Scientist: The target is the response regulator UvrY from unclassified Spirochaetota: MRSSKKHSVLIVEDHSIVRMGLSMLISQLDDISICSEAESGEAALEFLKKEKPDLIIVDISLQDMNGLDLIKYIKKIDSEIPILVLSVFDETFYAERAFAAGAMGYIMKQEASEVIVKAIKTVLSKQLYASEIIKNRLMMKALRKQEGEDISVSSLTDRELQVFELIGQGFDTREIAEKLRLSVKTVDTYKEHIKDKLNLKNATELIQQASRWELTRQK

The starting design is a 68-residue minibinder: SEEERRDRELFKRMWSSFMRLALEYGERYPDLFYEFFYEYKRASSFEDKERAFREFERRLEAALRAEQ

Structure prediction before any mutation:
């Protein structure tokens, strides 16, 4: 049998040791090569000016920009390149936003060793990769799209949604600031913007709505 | 073969543990991770790669205890 050509992969991850682990896991695939590793969203966009990979693996937790915004920028540059998202964040809340931004797959970093091979093959075949939990939520949301029972979070920015979700998980402002690598003042600013956008009167309503939203998205 | 199947399973377990440790401790003890990666790449057999990983785990555990 003749050997097949290799598919090129760009990895966007600012954590060097995590990138090392990812490259080792990917090296199991004979038909894949890593054409470049970008330490930032800006570095990834600069690479794309020069070369088109067959797949981009994007960490959502980049320090220089929101990884969901990076997905949107990449899709504007080339809408055909499949994007596989990696995240430490709970998939039940970020995967929908990742797919809305144009991602073809979403996996959590904690499970990468188990699923990255299958995820890569799936998205290279232009098929959506998601966990069964996410597939079920996407299907149930499609079935309920006209019911309007969930609070609308469509007006929240991706950062505001991250804050809203952590509030619903029970984290306080300091804990949220630590998890998102933001100042407490910045988190408080996001909280005010969320209250304004969702027409919430006070912190108690914010907590209540965030908790309700969290519960309705869990399975 | 059975050896290839066993090596793939051990590889998956090793790199799953590596990813978990990297996510938690990679910024605190980066040199331990770089030293492991260097030894892993130099090893010629999977048994030597496993040995390098077990040594890395011991060094990381010792570093964590020394901080207490």
């Amino acid at each position: 049998m003749r050997s097949s050509k290799k598919h090129s992969v760009l990895i966007v991850e600012d954590h060097s040791i995590v990138r090392m682990g990812l490259s080792m896991l990917i090296s199991q695939l004979d038909d894949i090569s890593i054409c470049s590793e970008a330490e930032s969203g800006e570095a990834a966009l600069e690479f794309l000016k020069k070369e088109k990979p067959d797949l981009i693996i994007v960490d959502i937790s980049l320090q220089d920009m929101n990884g969901l915004d990076l997905i949107k920028y990449i899709k504007k540059i080339d809408s055909e390149i499949p994007i596989l998202v990696l995240s430490v964040f709970d998939e039940t809340f970020y995967a929908e936003r990742a797919f809305a931004a144009g991602a073809m797959g979403y996996i959590m970093k904690q499970e990468a060793s188990e699923v990255i091979v299958k995820a890569i093959k799936t998205v290279l075949s232009k098929q959506l990769y998601a966990s069964e939990i996410i597939k079920n939520r996407l299907m149930m949301k499609a079935l309920r799209k006209q019911e309007g029972e969930d609070i609308s979070v469509s007006s929240l920015t991706d950062r505001e949604l991250q804050v809203f979700e952590l509030i619903g998980q029970g984290f306080d402002t300091r804990e949220i600031a630590e998890k998102l690598r933001l100042s407490v003042k910045t988190v408080d600013t996001y909280k005010e913007h969320i209250k304004d956008k969702l027409n919430l009167k006070n912190a108690t309503e914010l907590i209540q709505q965030a908790s309700r939203w969290e519960l309705t998205r869990q399975k | 073969s059975e050896e290839e199947r066993r090596d793939r399973e051990l590889f998956k377990r090793m790199w799953s543990s590596f990813m978990r440790l990297a996510l938690e401790y990679g910024e605190r003890y980066p040199d331990l991770f770089y030293e492991f990666f260097y030894e892993y790449k130099r090893a010629s057999s999977f048994e030597d790669k496993e040995r390098a990983f077990r040594e890395f785990e011991r060094r990381l555990e010792a570093a964590l205890r020394a901080e207490q």

Where do they meet?

Colleague: The binder's first two helices cover a largely hydrophobic helical patch around target Ile17, Met20, Gly21, Met24 and Leu25, bordered by polar residues such as Ser16, Gln28 and Ser113. All structures and binding outcomes here are computed, not measured.

Scientist: What about M19L and A22M in helix 1? Binder Met19 rests on target Gly21 and Leu22, while Ala22 grazes target His15, Ile17 and Val18.

Colleague: Predicted affinity falls sharply, and no reliable binding mode emerges. Methionine may crowd position 22, though either edit could be responsible.

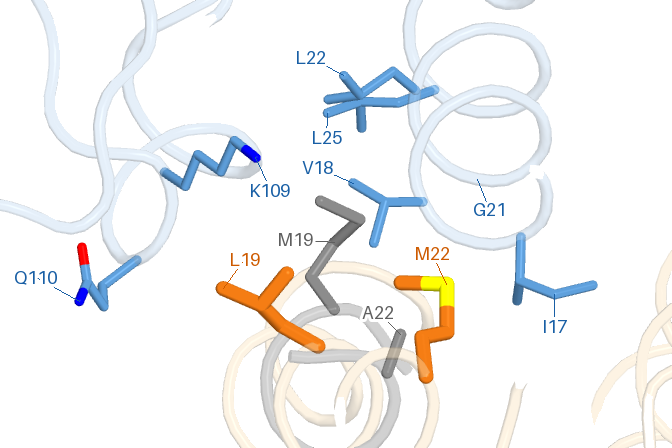
M19L and A22M near target Ile17, Gly21 and Leu22, with old side chains gray, new ones orange and target residues blue. These views use one predicted model apiece and draw its polar contacts as dashes; the text goes by what most predictions agree on, which may be fewer bonds.

Scientist: And F37Y with E50D? Binder Phe37, in helix 2, touches target Met20 and Met24; Glu50, in helix 3, has no steady contact.

Colleague: Predicted affinity rises, making this the best design so far, and both edits carry forward. Tyr37 keeps both methionine contacts and hydrogen-bonds to target Ser23, while binder Trp15 gains a hydrogen bond to the target's Gly21 backbone. Binder Asp50 stays unengaged, so the added hydroxyl is the likelier cause, though it is not isolated.

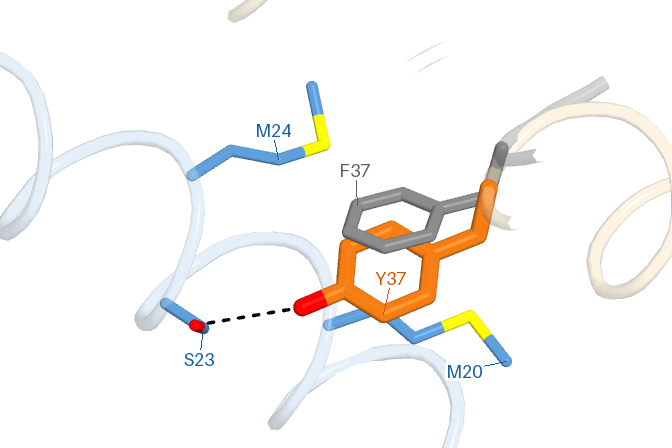
F37Y beside target Met20, Ser23 and Met24.

Scientist: From there, what do F11Y, S16M and G26D do in helix 1? Phe11 covers target Met24, Leu25 and Gln28; Ser16 and Gly26 just brush target Ser113 and Ile17, respectively.

Colleague: They bring a large fall in predicted affinity. The binder shifts: Met16 reaches target Leu25 and Asp26 hydrogen-bonds to target His15, but Tyr11 keeps only target Gln28. Lost hydrophobic packing may outweigh the additions.

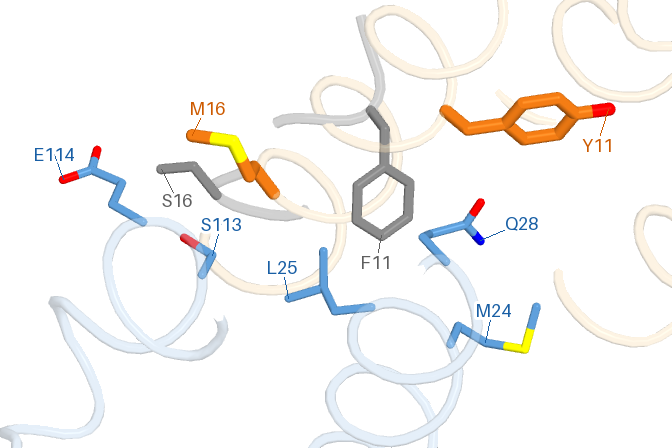
F11Y and S16M with target Met24, Leu25, Gln28 and Ser113.

Scientist: How about W15Y and Y40E? Binder Trp15 nestles among target Gly21, Met24, Leu25, Ala112, Ser113 and Ile116. Tyr40 touches target Met24 and hydrogen-bonds to target Gln28.

Colleague: Predicted affinity falls steeply. Tyr15 contacts only target Met24 and Gln28, without the backbone hydrogen bond, and Glu40 scarcely reaches target Met24. A hydroxyl and a charge probably suit these greasy surroundings poorly.

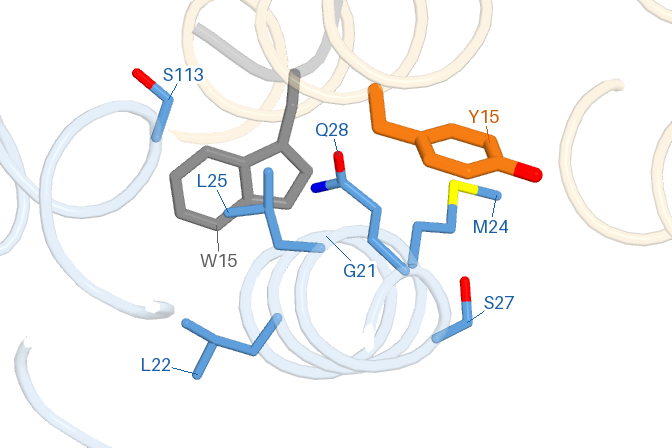
W15Y with target Gly21, Met24, Leu25 and Gln28.

Scientist: And K12R with P30T? Binder Lys12 grazes target Ser113, and Pro30, in helix 2, grazes target Ile17.

Colleague: There is a large fall in predicted affinity. Arg12 forms a salt bridge with target Glu114 and Thr30 stays peripheral, but binder Trp15 trades its backbone hydrogen bond from target Gly21 to Lys109 and leaves target Met24. That rearrangement may cost more than the salt bridge supplies.

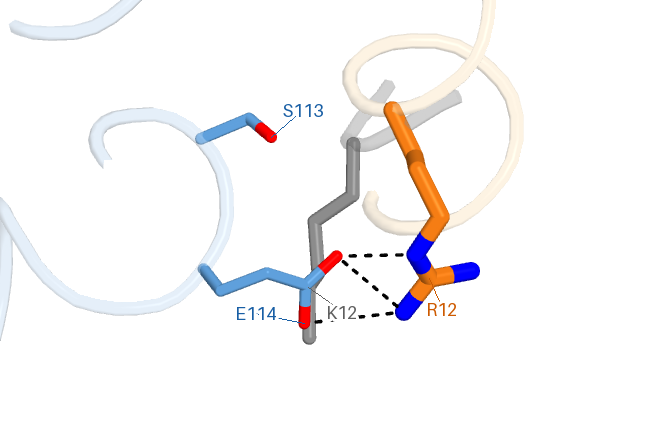
K12R near target Ser113 and Glu114, with the old binder laid onto the new pose.

Scientist: What of F18W and Y37Q? Binder Phe18 lies across target Ile17, Met20, Gly21 and Met24; Tyr37 engages target Met20, Ser23 and Met24.

Colleague: Predicted affinity falls heavily, with no dependable placement of the binder. Tryptophan may be too bulky against the target helix, and glutamine gives up an aromatic face.

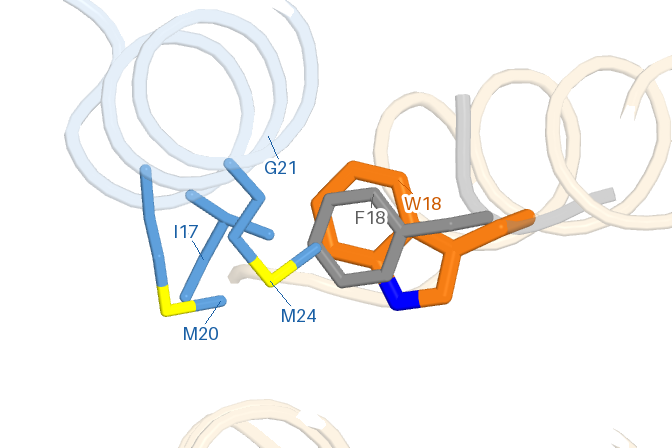
F18W against target Ile17, Met20, Gly21 and Met24.

Scientist: Suppose the step is F18K, A22L and Y40M. Phe18 covers that same patch, Ala22 skims target His15 and Ile17, and Tyr40 meets target Met24 and Gln28.

Colleague: The fall in predicted affinity is large, and the complex is uncertain. Burying lysine's charge is a plausible cause, though the other edits may contribute.

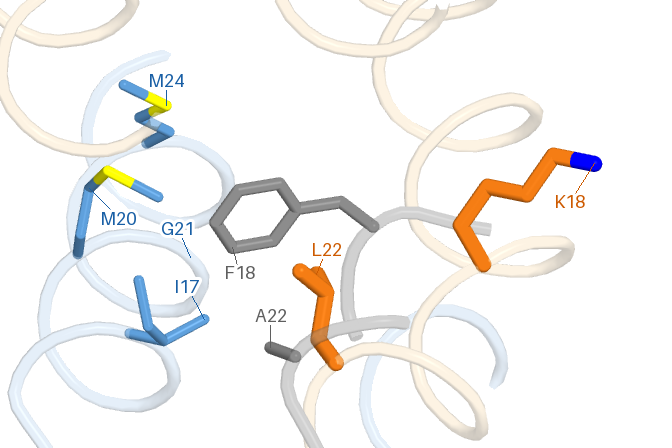
F18K and A22L near target Ile17, Met20, Gly21 and Met24.

Scientist: And F18Y, Y34F and Y37H? All three old rings touch target Met20, and Tyr34 also hydrogen-bonds to target Ser16.

Colleague: Predicted affinity falls. Tyr18 hydrogen-bonds to the target's Ile17 backbone but leaves both methionines, Phe34 touches target Ile17 and Met20, and His37 keeps only target Met20. Thinner coverage of the methionines may explain it.

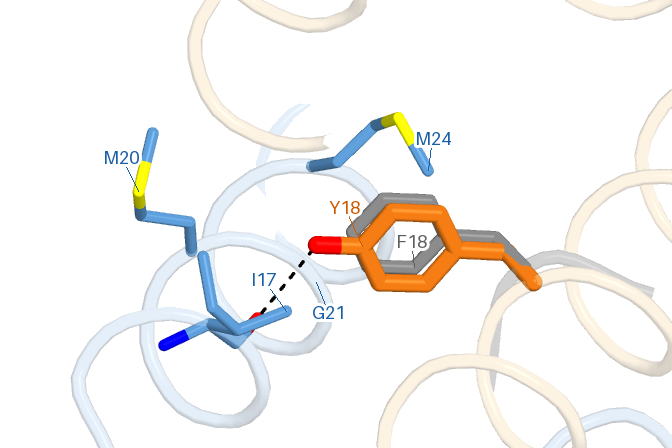
F18Y beside target Ile17, Met20, Gly21 and Met24.

Scientist: What about F11L with F36Y? Phe11 spans target Met24, Leu25 and Gln28, and Phe36 reaches target Met24 from helix 2.

Colleague: Predicted affinity falls a long way, leaving no trustworthy pose. Both positions may prefer plain phenyl rings, but the edits are not separated.

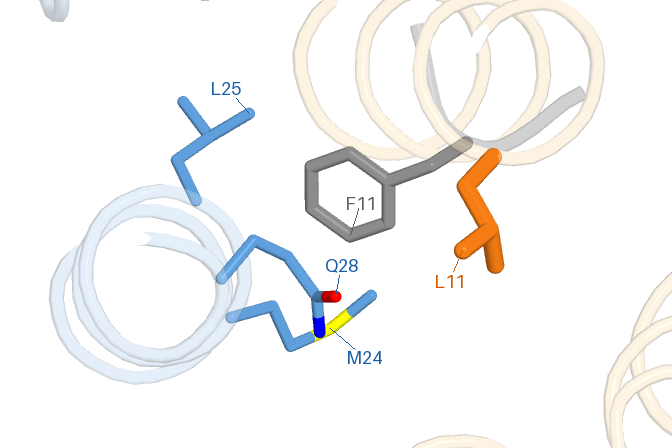
F11L with target Met24, Leu25 and Gln28.

Scientist: And M14R with F33L? Binder Met14 brushes target Met24, while Phe33 leans on target Ile17.

Colleague: Predicted affinity falls sharply, and the binder cannot be placed with confidence. A charge near the hydrophobic patch or reduced coverage of target Ile17 could be responsible.

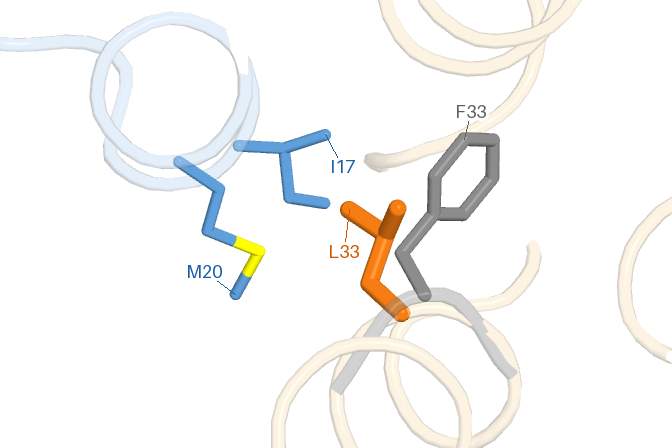
F33L near target Ile17 and Met20, with the variant laid onto the earlier design's pose.

Scientist: What if F33L, at that Ile17 contact, comes with L23N? Binder Leu23 sits against target Val88 and Lys109.

Colleague: Again predicted affinity falls greatly, with no settled arrangement. Asparagine probably sacrifices nonpolar packing, although the shared F33L could explain both steps.

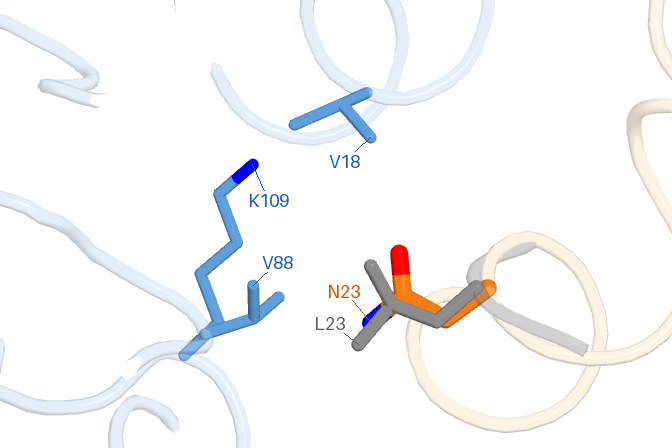
L23N near target Val18, Val88 and Lys109, with the variant laid onto the earlier design's pose.

Scientist: How do W15F, E61D and E67D fare? Trp15 sits between target Leu25 and Ser113, hydrogen-bonded to target Gly21; the helix 3 glutamates make no lasting contact.

Colleague: Predicted affinity is essentially unchanged, so the edits are not kept. Phe15 retains target Gly21, Leu25 and Ser113, suggesting that a nonpolar ring suffices without the hydrogen bond.

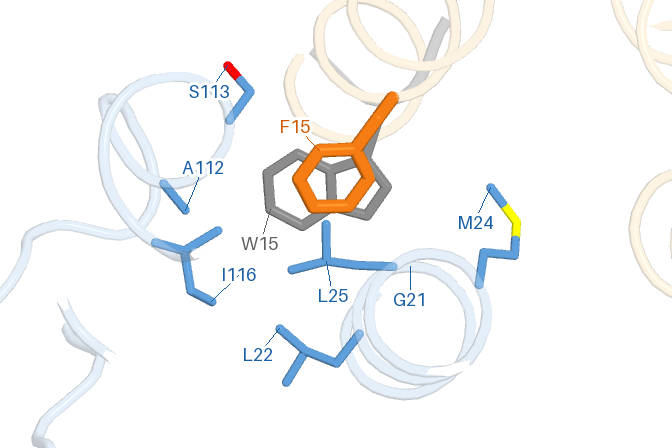
W15F among target Gly21, Leu25, Ala112 and Ser113.

Scientist: What about F11Q and A22D? Phe11 lies on target Met24, Leu25 and Gln28, and Ala22 grazes target His15 and Ile17.

Colleague: A steep fall in predicted affinity follows, with no reliable pose. Both edits put polar groups beside hydrophobic target residues, where shedding water is probably costly.

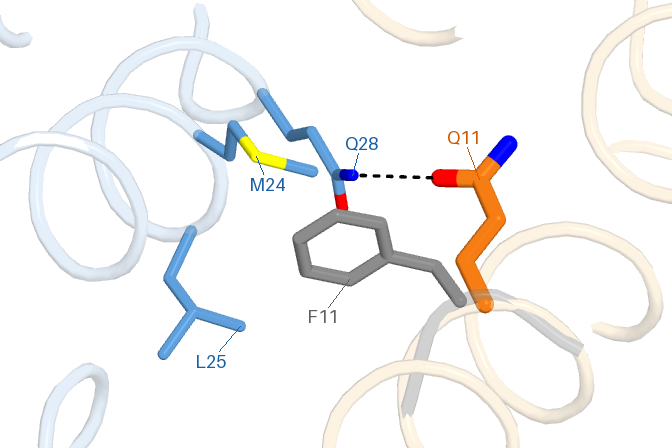
F11Q with target Met24, Leu25 and Gln28.

Scientist: And K12L with Y34W? Lys12 skims target Ser113, while Tyr34 engages target Ser16 and Met20.

Colleague: Predicted affinity holds about level, and the best design so far stands. Leu12 settles against target Ser113, and Trp34 against target Ile17 and Met20. Binder Trp15 and Phe18 lose some contacts, perhaps cancelling the gains.

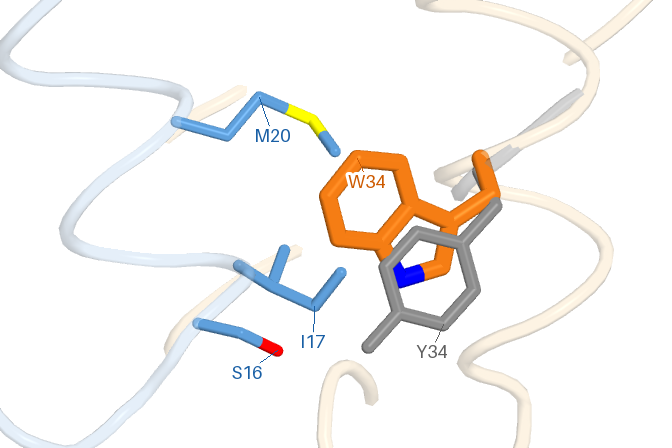
Y34W beside target Ser16, Ile17 and Met20.

Scientist: How about L23F, F36Y and Y40K? Leu23 meets target Val88 and Lys109. Phe36 and Tyr40 touch target Met24, and Tyr40 hydrogen-bonds to target Gln28.

Colleague: Predicted affinity falls heavily. Phe23 reaches target Val18 and Lys109, but Tyr36 disengages, Lys40 keeps only target Met24, and Tyr37 loses its hydrogen bond to target Ser23. These losses along helix 2 may be the cause.

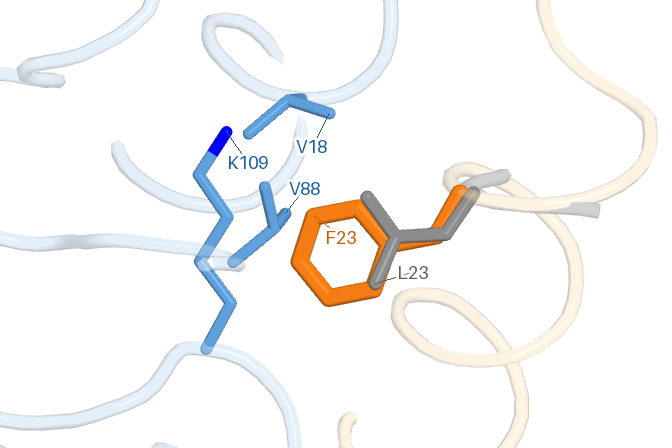
L23F near target Val18, Val88 and Lys109.

Scientist: And W15F, Y34R and F46M? Trp15 sits among target Gly21, Leu25 and Ser113, Tyr34 meets target Ser16 and Met20, and Phe46, in helix 3, has no lasting contact.

Colleague: Predicted affinity rises, and all three edits join the best design so far. Phe15 keeps those three contacts, Arg34 rests on target Met20, Met46 grazes target Gln28, and binder Ala22 settles onto target Ile17. W15F accompanied no change earlier, so the other edits may matter, but the contacts don't clearly explain the gain.

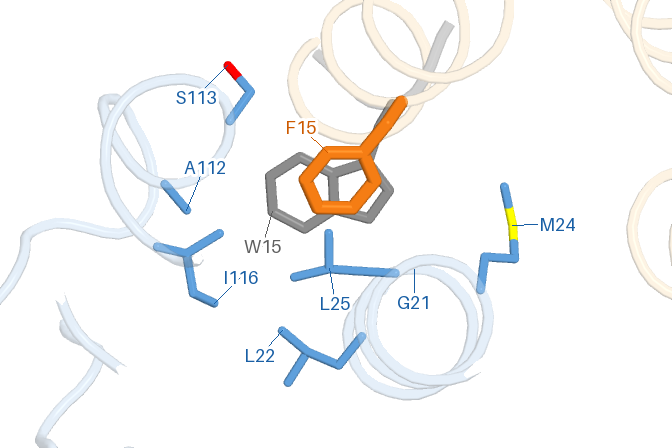
W15F with target Gly21, Leu25 and Ser113.

Scientist: From there, what of F11Y, F18M and A22K? Phe11 covers target Met24, Leu25 and Gln28; Phe18 spans target Ile17, Met20, Gly21 and Met24; Ala22 touches target Ile17.

Colleague: Predicted affinity falls sharply, and the binding mode is uncertain. The added hydroxyl, the lost ring or a long charged side chain beside target Ile17 could each disturb the packing.

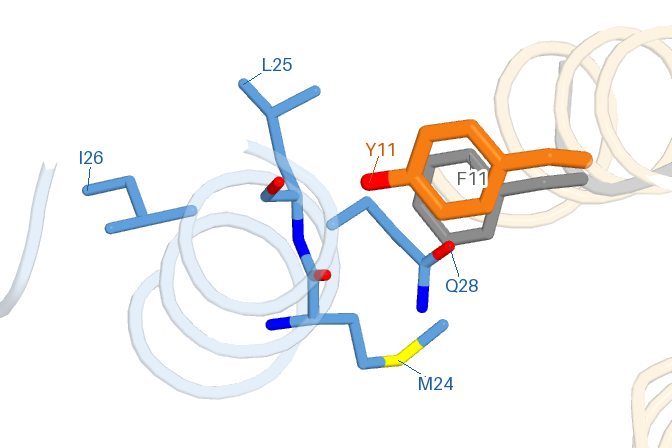
F11Y near target Met24, Leu25 and Gln28, with the variant laid onto the earlier design's pose.

Scientist: Which design is best overall?

Colleague: The one carrying W15F, Y34R, F37Y, F46M and E50D, with a confidently modelled interface and predicted affinity far above the start: SEEERRDRELFKRMFSSFMRLALEYGERYPDLFREFYYEYKRASSMEDKDRAFREFERRLEAALRAEQ

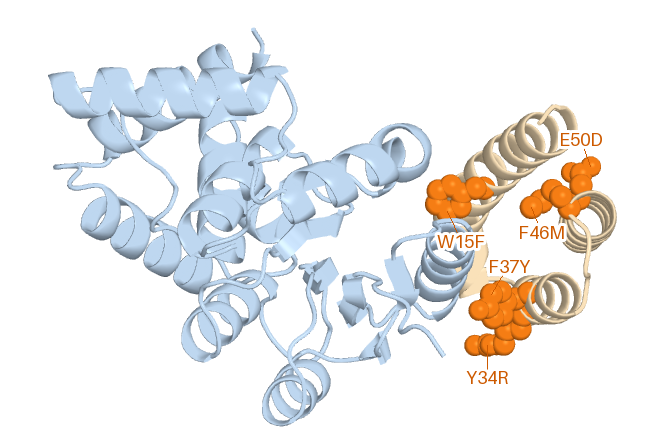
The final complex, with the target pale blue, the binder pale orange and side chains that differ from the start as orange spheres.

Scientist: So what does this target want from a binder?

Colleague: The predictions favor aromatic cover over its hydrophobic helix. In binder helix 1, that means Phe11 on target Met24 and Leu25, phenylalanine or tryptophan at 15, and Phe18 across target Ile17, Met20, Gly21 and Met24, with a small Ala22 and a nonpolar Leu23. In helix 2, they favor Phe33 on target Ile17, Phe36 on target Met24, and tyrosines at 37 and 40 that pack while hydrogen-bonding to target Ser23 and Gln28. Binder position 34 is tolerant, accepting tyrosine, tryptophan or arginine.

They disfavor polar or nonaromatic replacements at 11 and 18, extra bulk at 18 or 22, and new peripheral contacts bought at the cost of central packing. Since the edits came in groups, each single-position preference remains an inference.